The starting design was a 67-residue minibinder that laid two helices against the Rho termination factor N-terminal domain-containing protein of Araneus ventricosus.

Target sequence: MTFLAKHRKEELIALADDMGIEISSNDKKIDICKKVKDSPDFEVEFVRGCLEEIVKQREELKAQAEAAELKRTEALRQERKIELEKMRISNAAEVNSVASPEVKIPKIGSV

Starting design: SRARLEARIAATDRTIQILRAASREARRTERANGSSPRIYATYNELRRTLISLYGRVYRLKAAVAAQ

A model of the two together, with the target as the first chain:
Amino acid sequence: MTFLAKHRKEELIALADDMGIEISSNDKKIDICKKVKDSPDFEVEFVRGCLEEIVKQREELKAQAEAAELKRTEALRQERKIELEKMRISNAAEVNSVASPEVKIPKIGSV
Amino acid sequence: SRARLEARIAATDRTIQILRAASREARRTERANGSSPRIYATYNELRRTLISLYGRVYRLKAAVAAQ
Repeated sequence: MTFLAKHRKEELIALADDMGIEISSNDKKIDICKKVKDSPDFEVEFVRGCLEEIVKQREELKAQAEAAELKRTEALRQERKIELEKMRISNAAEVNSVASPEVKIPKIGSV
Repeated sequence: SRARLEARIAATDRTIQILRAASREARRTERANGSSPRIYATYNELRRTLISLYGRVYRLKAAVAAQ
């Protein structure tokens, strides 16, 4: 029984790329599975390992995209807060008397 | 300890990602420029190393599960 059929078509395409197998835009999922199984480079341990890494990388990219969006949303919220506070303080102030965080690079010599 | 094993898993995973990228580049070079004995040998060596590393990650994860 083939475990390849449980994976998404795009994951199988990435696997084929790792194996140097040429995939046509017209290939259906079943065609890709056949090409992988017929490859002289097919080994169950290699193919399973590649698929696990492909799935893992997709999950990591998804998590990174979610984290980046959260950072963007929080930055916009903070910018809005700053703008509202400027309106409340004074129109005439040219210098922000609230101290910015002092920009000191912590000594990161150990890790 | 679990933390030490997980650090070894993470380090092995980083190596896998590097070697997978090298393997893809070797294949891309072959498709673009034609094969040579050196490029072919490099690709096969990378593939064998990846199989070994996949086995190492599997065993490390089994050890973590036994913790």

All structures and outcomes here are computed predictions, not laboratory measurements.

The binder's first helix made mostly polar contacts with an acidic surface. Its Asp13, Ile16 and Gln17 gathered around target Glu53, while its Arg20 and Arg24 paired with target Asp18 and its Arg27 with target Asp41. On the second helix, Tyr43 and Arg47 also met target Asp41, and Leu50, Ile51 and Tyr54 formed a hydrophobic patch against target Phe46. Substitutions always refer to the binder.

## Round 1: position 13

The substitution p.Asp13Arg replaced an aspartate that paired with target Lys56 but lay near the like-charged target Glu53. Incorporating it was predicted to leave affinity about the same. Arginine formed salt bridges with target Glu53 and Glu60, a benefit perhaps offset by its closeness to target Lys56 and by contacts lost elsewhere. The start remained the working design.

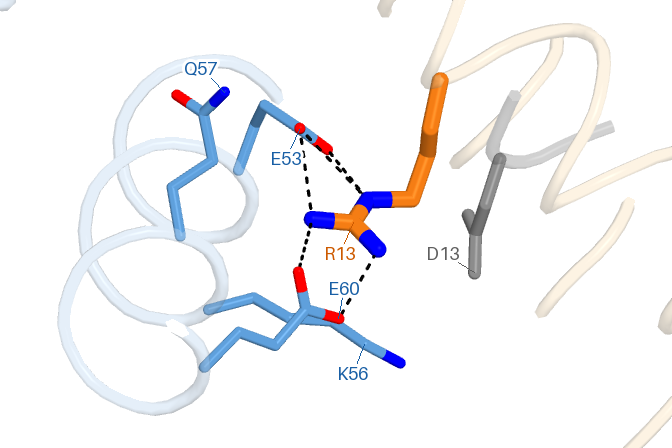
The site of p.Asp13Arg, with the old side chain gray, the new one orange, and target Glu53, Lys56, Gln57 and Glu60 blue. The close-ups each come from a single predicted structure, whose polar contacts are dashed; a bond that most other predictions lack is treated as absent in the text.

## Round 2: position 43

Binder Tyr43 lay against target Asp41 and hydrogen-bonded to it. With p.Tyr43Ile, predicted binding fell sharply. No reliable pose emerged, suggesting that this version of the interface depended on the tyrosine's reach or polarity.

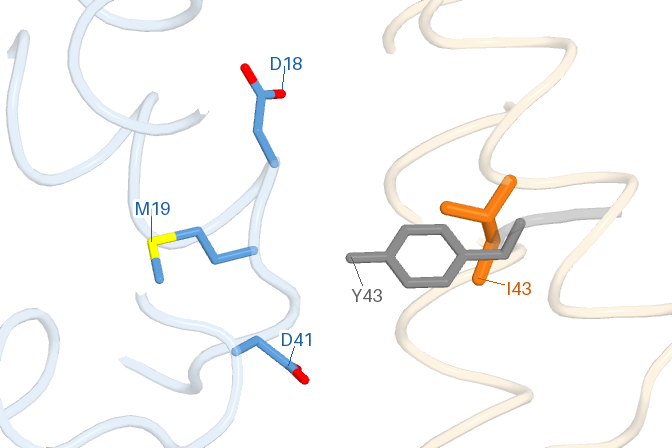
p.Tyr43Ile beside target Asp18, Met19 and Asp41.

## Round 3: position 40

The substitution p.Tyr40Arg changed a second-helix residue that had no lasting contact with the target. It registered as a predicted improvement and entered the working design. Arginine formed a salt bridge with target Asp41, probably helping to secure that acidic loop with a charge tyrosine could not supply.

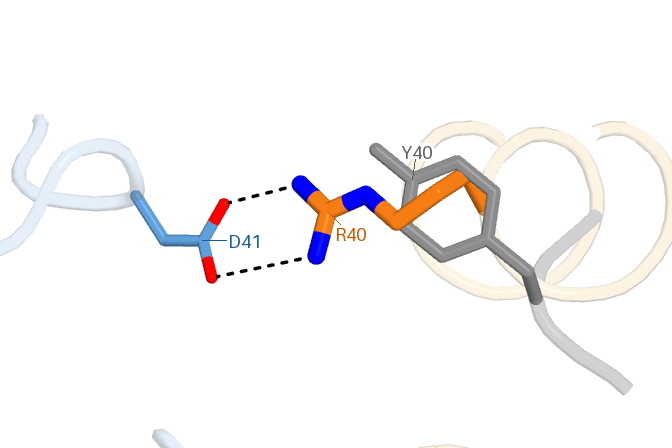
p.Tyr40Arg beside target Asp41.

## Round 4: position 47

Binder Arg47 rested against target Asp41 and Phe46, holding the aspartate by a salt bridge and a backbone hydrogen bond. Introducing p.Arg47Met gave a decline in modelled binding, and it was dropped. Methionine preserved the packing but neither polar bond. The binder shifted and lost first-helix contacts, so those bonds apparently helped to position it at this stage.

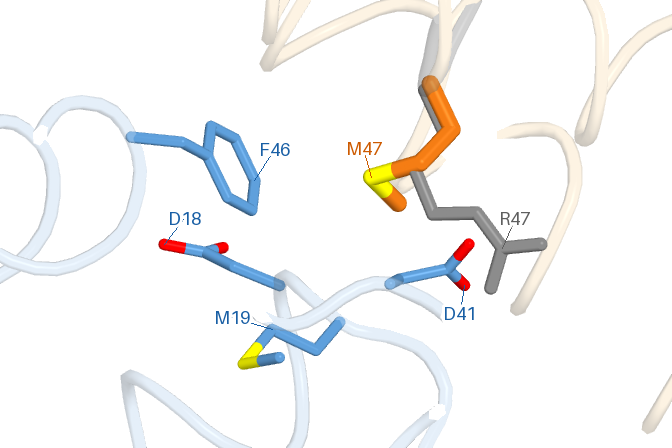
p.Arg47Met near target Asp18, Met19, Asp41 and Phe46, with the old binder laid onto the new pose.

## Round 5: position 43

The substitution p.Tyr43His put a smaller, more polar ring where tyrosine still leaned on target Asp41. Incorporating it was predicted to reduce affinity greatly. The binder could not be placed with any certainty. Even with binder Arg40 present, this design seemed to need something from tyrosine that histidine lacked.

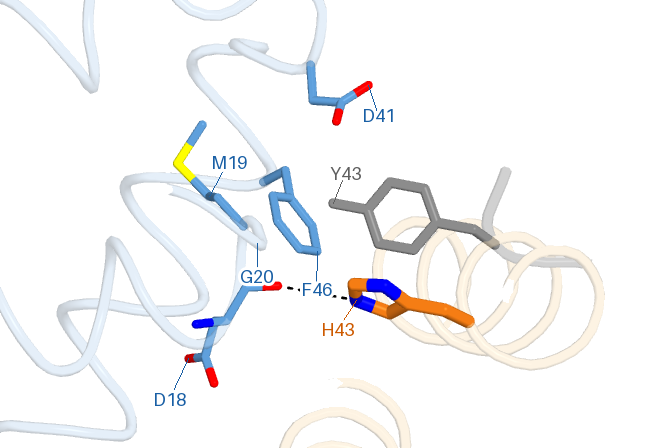
p.Tyr43His with target Asp18, Met19, Gly20, Asp41 and Phe46.

## Round 6: position 54

In the working design, Tyr54 covered target Gly49 and Cys50. Computed binding went far down with p.Tyr54Leu, and no dependable pose remained to inspect. Glycine leaves a shallow opening on a helix surface, which a flat ring may cover better than a shorter, branched side chain.

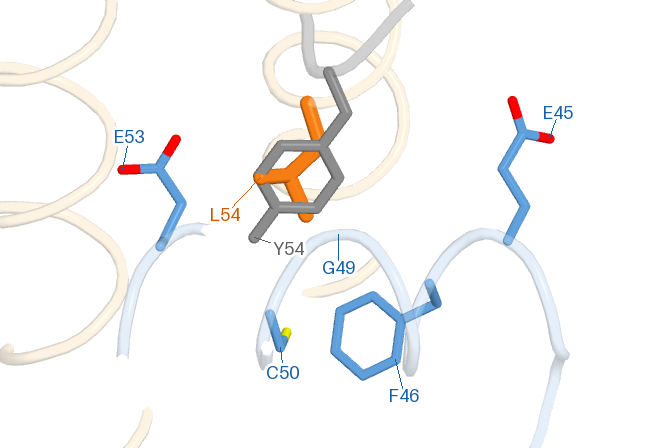
p.Tyr54Leu with target Glu45, Phe46, Gly49, Cys50 and Glu53.

## Round 7: position 54

The substitution p.Tyr54Phe removed only the hydroxyl from the ring over target Gly49 and Cys50. The result was a predicted improvement, and it was carried forward. Phenylalanine kept both contacts and also reached target Phe46 and Glu53, while the binder gained contacts elsewhere with target Asp17, Asp18 and Glu43. Taken with the leucine result, this suggested that the patch favored an aromatic ring without a polar tip.

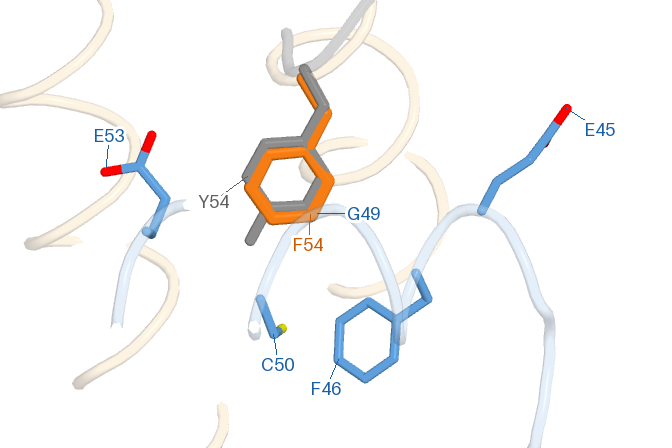
p.Tyr54Phe with target Glu45, Phe46, Gly49, Cys50 and Glu53.

## Round 8: position 13

Binder Asp13 still paired with target Lys56 close to target Glu53. Introducing p.Asp13Arg now gave an improvement in predicted binding, and it was kept. Arginine bridged to target Glu53 and Glu60 and lay along target Lys56, without the close approach of positive charges seen in round 1. That difference may explain why the same charge reversal helped here.

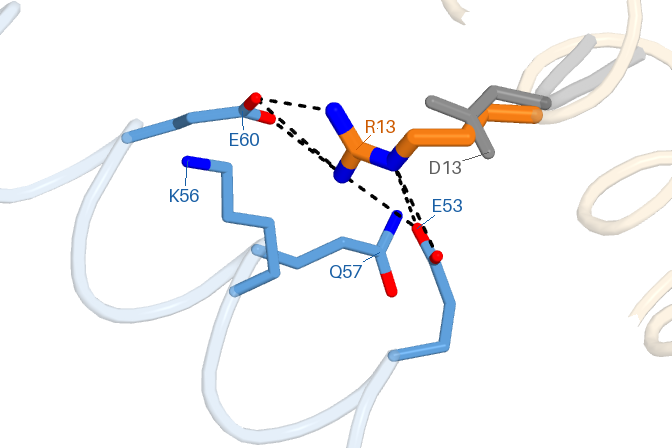
p.Asp13Arg among target Glu53, Lys56, Gln57 and Glu60.

## Round 9: position 27

Binder Arg27 touched target Met19 and Gly20, hydrogen-bonded to the former's backbone and paired with target Asp41. Incorporating p.Arg27His was not predicted to alter affinity appreciably, so arginine stayed. Histidine lost the salt bridge but kept the packing and bonded to the backbone of target Asp18 and Gly20, which may have compensated.

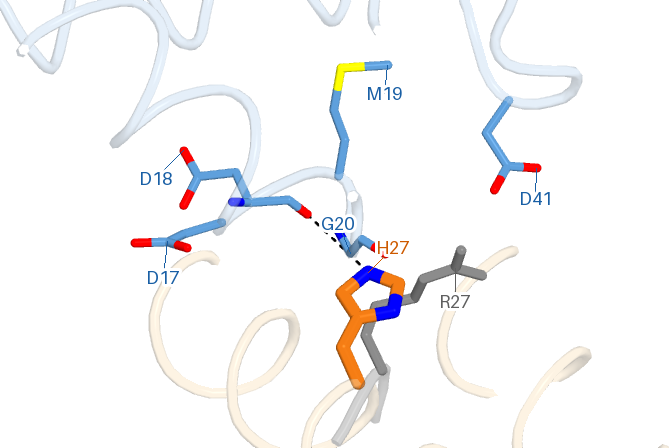
p.Arg27His with target Asp17, Asp18, Met19, Gly20 and Asp41.

## Round 10: position 22

Binder Ala22, on the first helix, had no persistent target contact. With p.Ala22Lys, modelled binding stayed put, and alanine was retained. Lysine found no partner either, suggesting that positive charge did little unless it reached an acidic group.

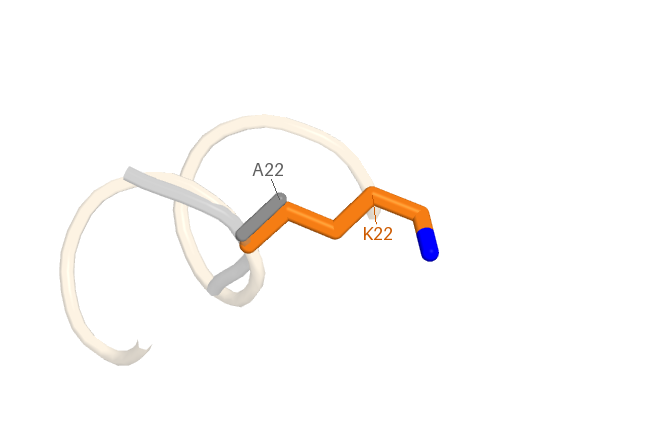
p.Ala22Lys, with no target residue near enough to draw.

## Round 11: position 50

The substitution p.Leu50Ile changed the branching of a side chain resting on target Phe46. It amounted to no predicted change from the working design and was not adopted. Isoleucine met the same ring, so either hydrophobic shape appeared adequate, despite some contacts being exchanged elsewhere.

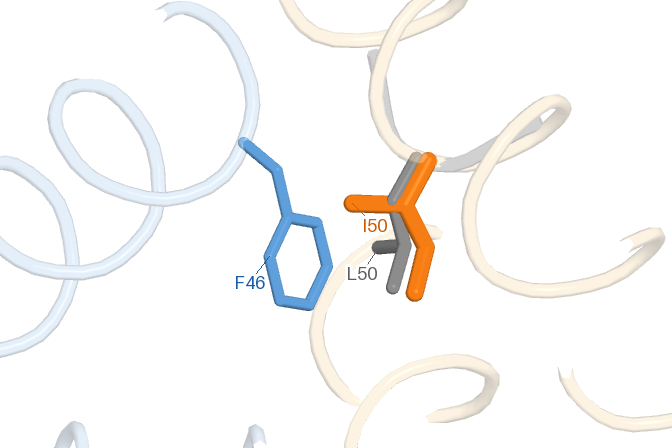
p.Leu50Ile beside target Phe46.

## Round 12: position 27

Binder Arg27 still spanned target Met19, Gly20 and Asp41. Introducing p.Arg27Asn gave no real shift in computed binding, and it was set aside. Asparagine touched target Gly20 and hydrogen-bonded to the backbone of target Asp18. As with histidine, backbone contact seemed sufficient without the salt bridge.

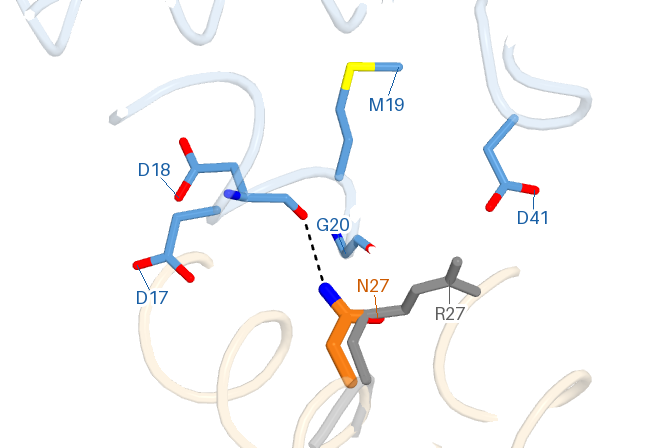
p.Arg27Asn with target Asp17, Asp18, Met19, Gly20 and Asp41.

## Round 13: positions 27 and 43

The pair p.Arg27His/p.Tyr43Ile replaced both the arginine contacting target Met19, Gly20 and Asp41 and the tyrosine lying against target Asp41. Incorporating them was predicted to boost affinity, and both joined the working design.

Binder His27 nestled against target Met19 and Gly20 and kept the hydrogen bond to the methionine's backbone, while Ile43 only grazed target Asp41. These contacts did not explain the gain. Histidine alone had been neutral, and isoleucine alone very damaging in the starting design, so neither could take sole credit. The substitutions adopted since then, or histidine itself, may have made the tyrosine dispensable.

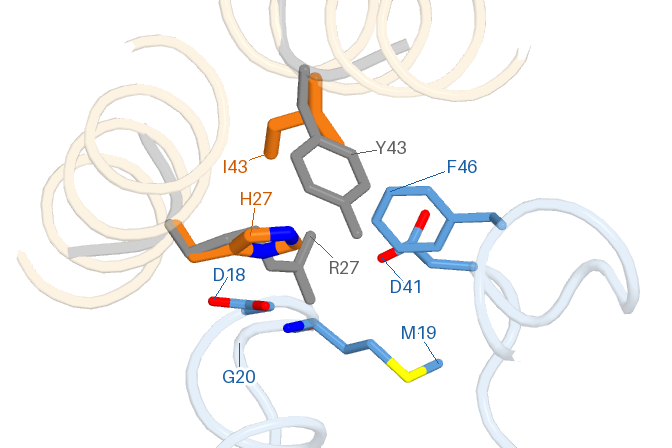
p.Arg27His/p.Tyr43Ile with target Asp18, Met19, Gly20, Asp41 and Phe46.

## Round 14: position 47

Binder Arg47 now paired with target Asp41 and Glu43 while lying against target Phe46. Predicted binding held level with p.Arg47Lys, and arginine remained. Lysine kept both salt bridges and the ring contact and bonded to the backbone of target Asp41, apparently filling much the same role.

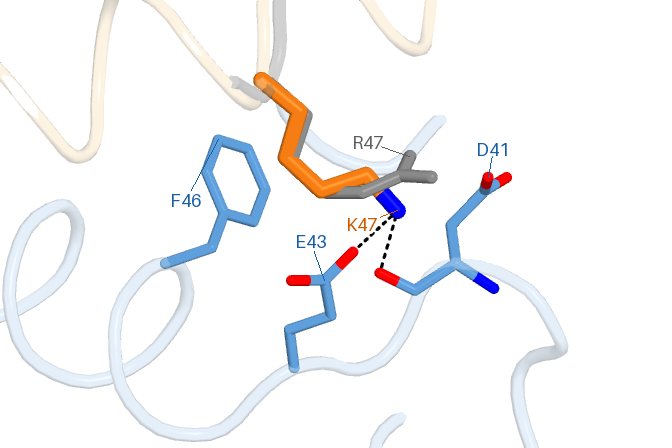
p.Arg47Lys beside target Asp41, Glu43 and Phe46.

## Round 15: positions 17 and 48

The pair p.Gln17Arg/p.Arg48Gln replaced a glutamine hydrogen-bonded to target Glu53 and Gln57 and an arginine paired with target Glu43. The predicted standing was about equal to the working design's, and neither was kept. Neither new residue held a steady target contact, and the binder took a different pose, making the tie hard to interpret at either position.

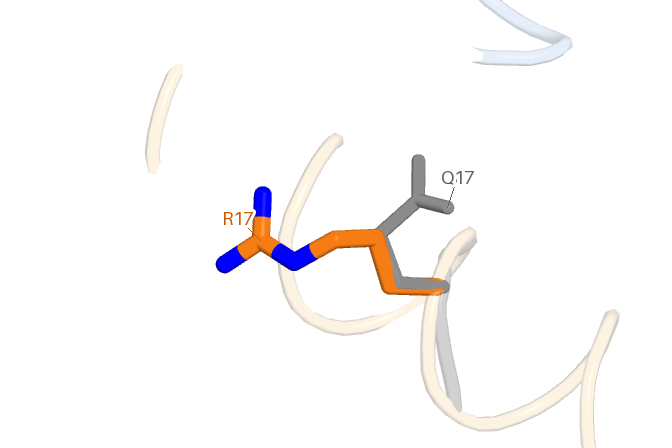
p.Gln17Arg, with the old binder laid onto the new pose and no target residue near enough to draw.

## Round 16: position 23

Binder Ser23 hydrogen-bonded to the backbone of target Asp18. Introducing p.Ser23Arg brought a decline in expected binding, so serine stayed. Arginine preserved that bond, paired with target Asp41 and touched target Phe46. However, binder Arg13 lost its bridge to target Glu60 and approached the positive charge of target Lys56. Accommodating the larger residue may have cost more than its contacts returned.

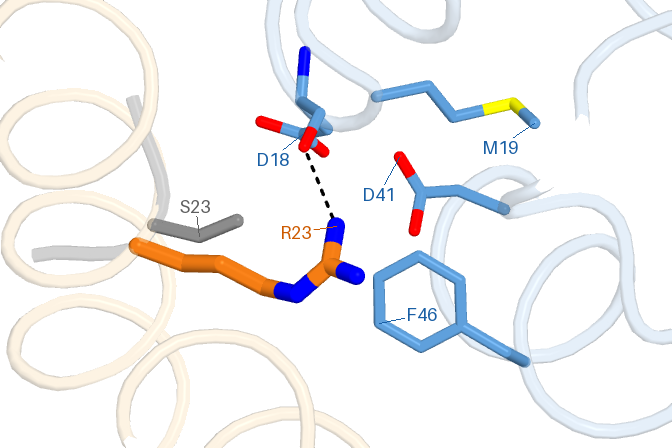
p.Ser23Arg with target Asp18, Met19, Asp41 and Phe46.

## Round 17: positions 17 and 61

The pair p.Gln17Leu/p.Lys61Tyr changed the glutamine bonded to target Glu53 and Gln57 and a lysine that just brushed target Glu52. Incorporating them was predicted to make little difference to affinity, and they were left out. Leucine scarcely reached the glutamine's partners, whereas tyrosine settled against target Lys56. New packing may have balanced lost hydrogen bonds.

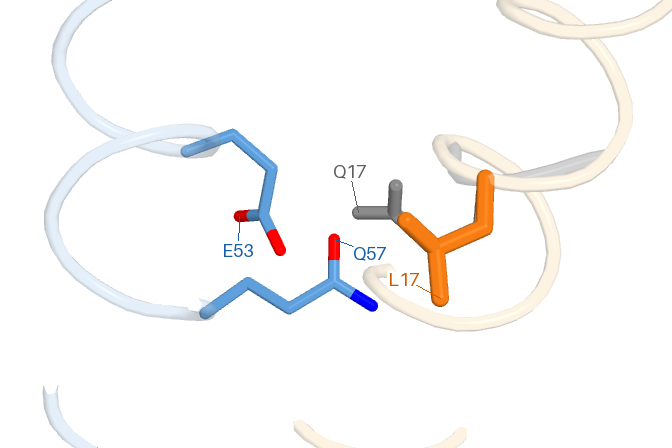
p.Gln17Leu beside target Glu53 and Gln57.

## Round 18: positions 17 and 47

Binder Gln17 engaged target Glu53 and Gln57, and binder Arg47 engaged target Asp41, Glu43 and Phe46. With p.Gln17Arg/p.Arg47Lys, computed binding stayed about where it was, as did the working design. Lysine again kept the salt bridges. Binder Arg17 paired with target Glu60 as binder Arg13 lost that partner, probably an exchange with no net benefit.

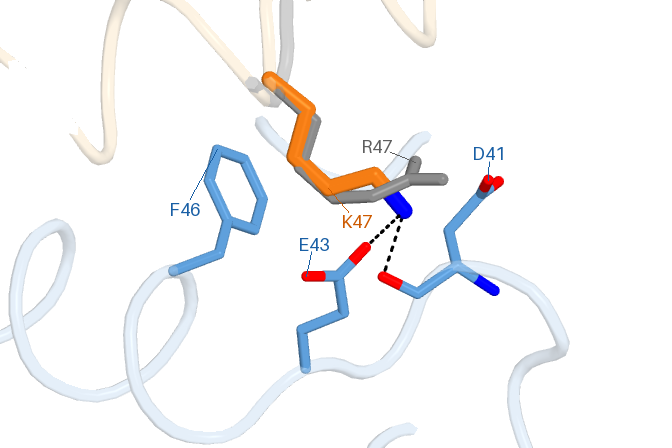
p.Arg47Lys with target Asp41, Glu43 and Phe46.

## Round 19: position 47

The substitution p.Arg47Val put a short hydrophobic residue in place of the arginine contacting target Asp41, Glu43 and Phe46. It registered as no predicted change and was not adopted. Valine retained only the contact with target Phe46, while binder His27 gained a hydrogen bond to target Asp41. Given methionine's earlier decline, the interface may have become less dependent on this charge, although the two replacements also differed in shape.

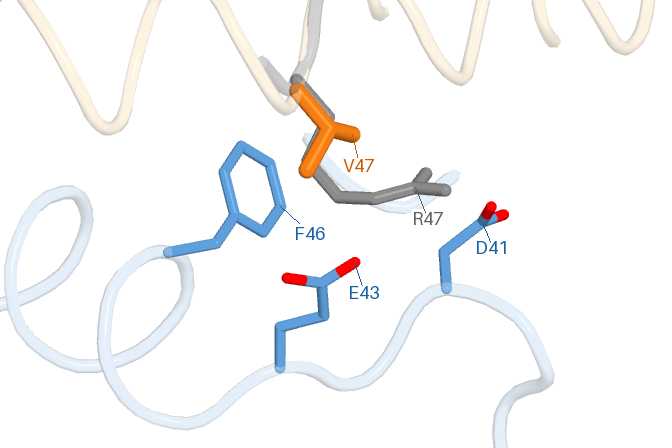
p.Arg47Val beside target Asp41, Glu43 and Phe46.

## The final design and the target's preferences

The best design overall came from round 13. It carried p.Asp13Arg/p.Arg27His/p.Tyr40Arg/p.Tyr43Ile/p.Tyr54Phe and was predicted to bind far better than the start, with a confidently modelled interface.

Final design: SRARLEARIAATRRTIQILRAASREAHRTERANGSSPRIRATINELRRTLISLFGRVYRLKAAVAAQ

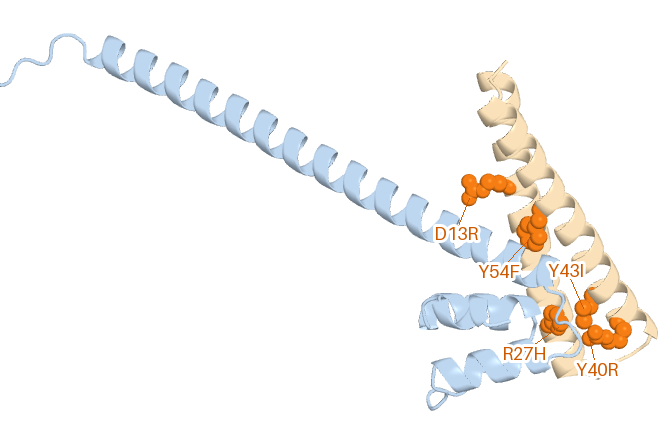
The whole final complex, with the target pale blue, the binder pale orange and side chains that differ from the start as orange spheres.

The predictions favored a hydrophobic patch supported by well-placed positive charges. Phenylalanine was the best residue tried at binder position 54, over target Phe46, Gly49 and Cys50, with aliphatic residues at 50 and 51 also meeting target Phe46. Arginine was favored at binder position 40, facing target Asp41, and, once Arg40 and Phe54 were present, at 13, facing target Glu53 and Glu60. Binder arginines at 20 and 24 held target Asp18, and one at 31 held target Glu22, though none of these was varied.

Binder position 27 accepted several polar residues able to bond to the target's backbone. Position 47 accepted lysine or valine in the final design, although losing its charge had hurt earlier. Position 43 also depended on context, with tyrosine replaced successfully only alongside His27 in an already improved design.

The predictions argued against trading the binder's ring at 54 for leucine or crowding position 23 with arginine. They offered no reward for added charge that pointed at no partner or merely took over a neighbor's salt bridge.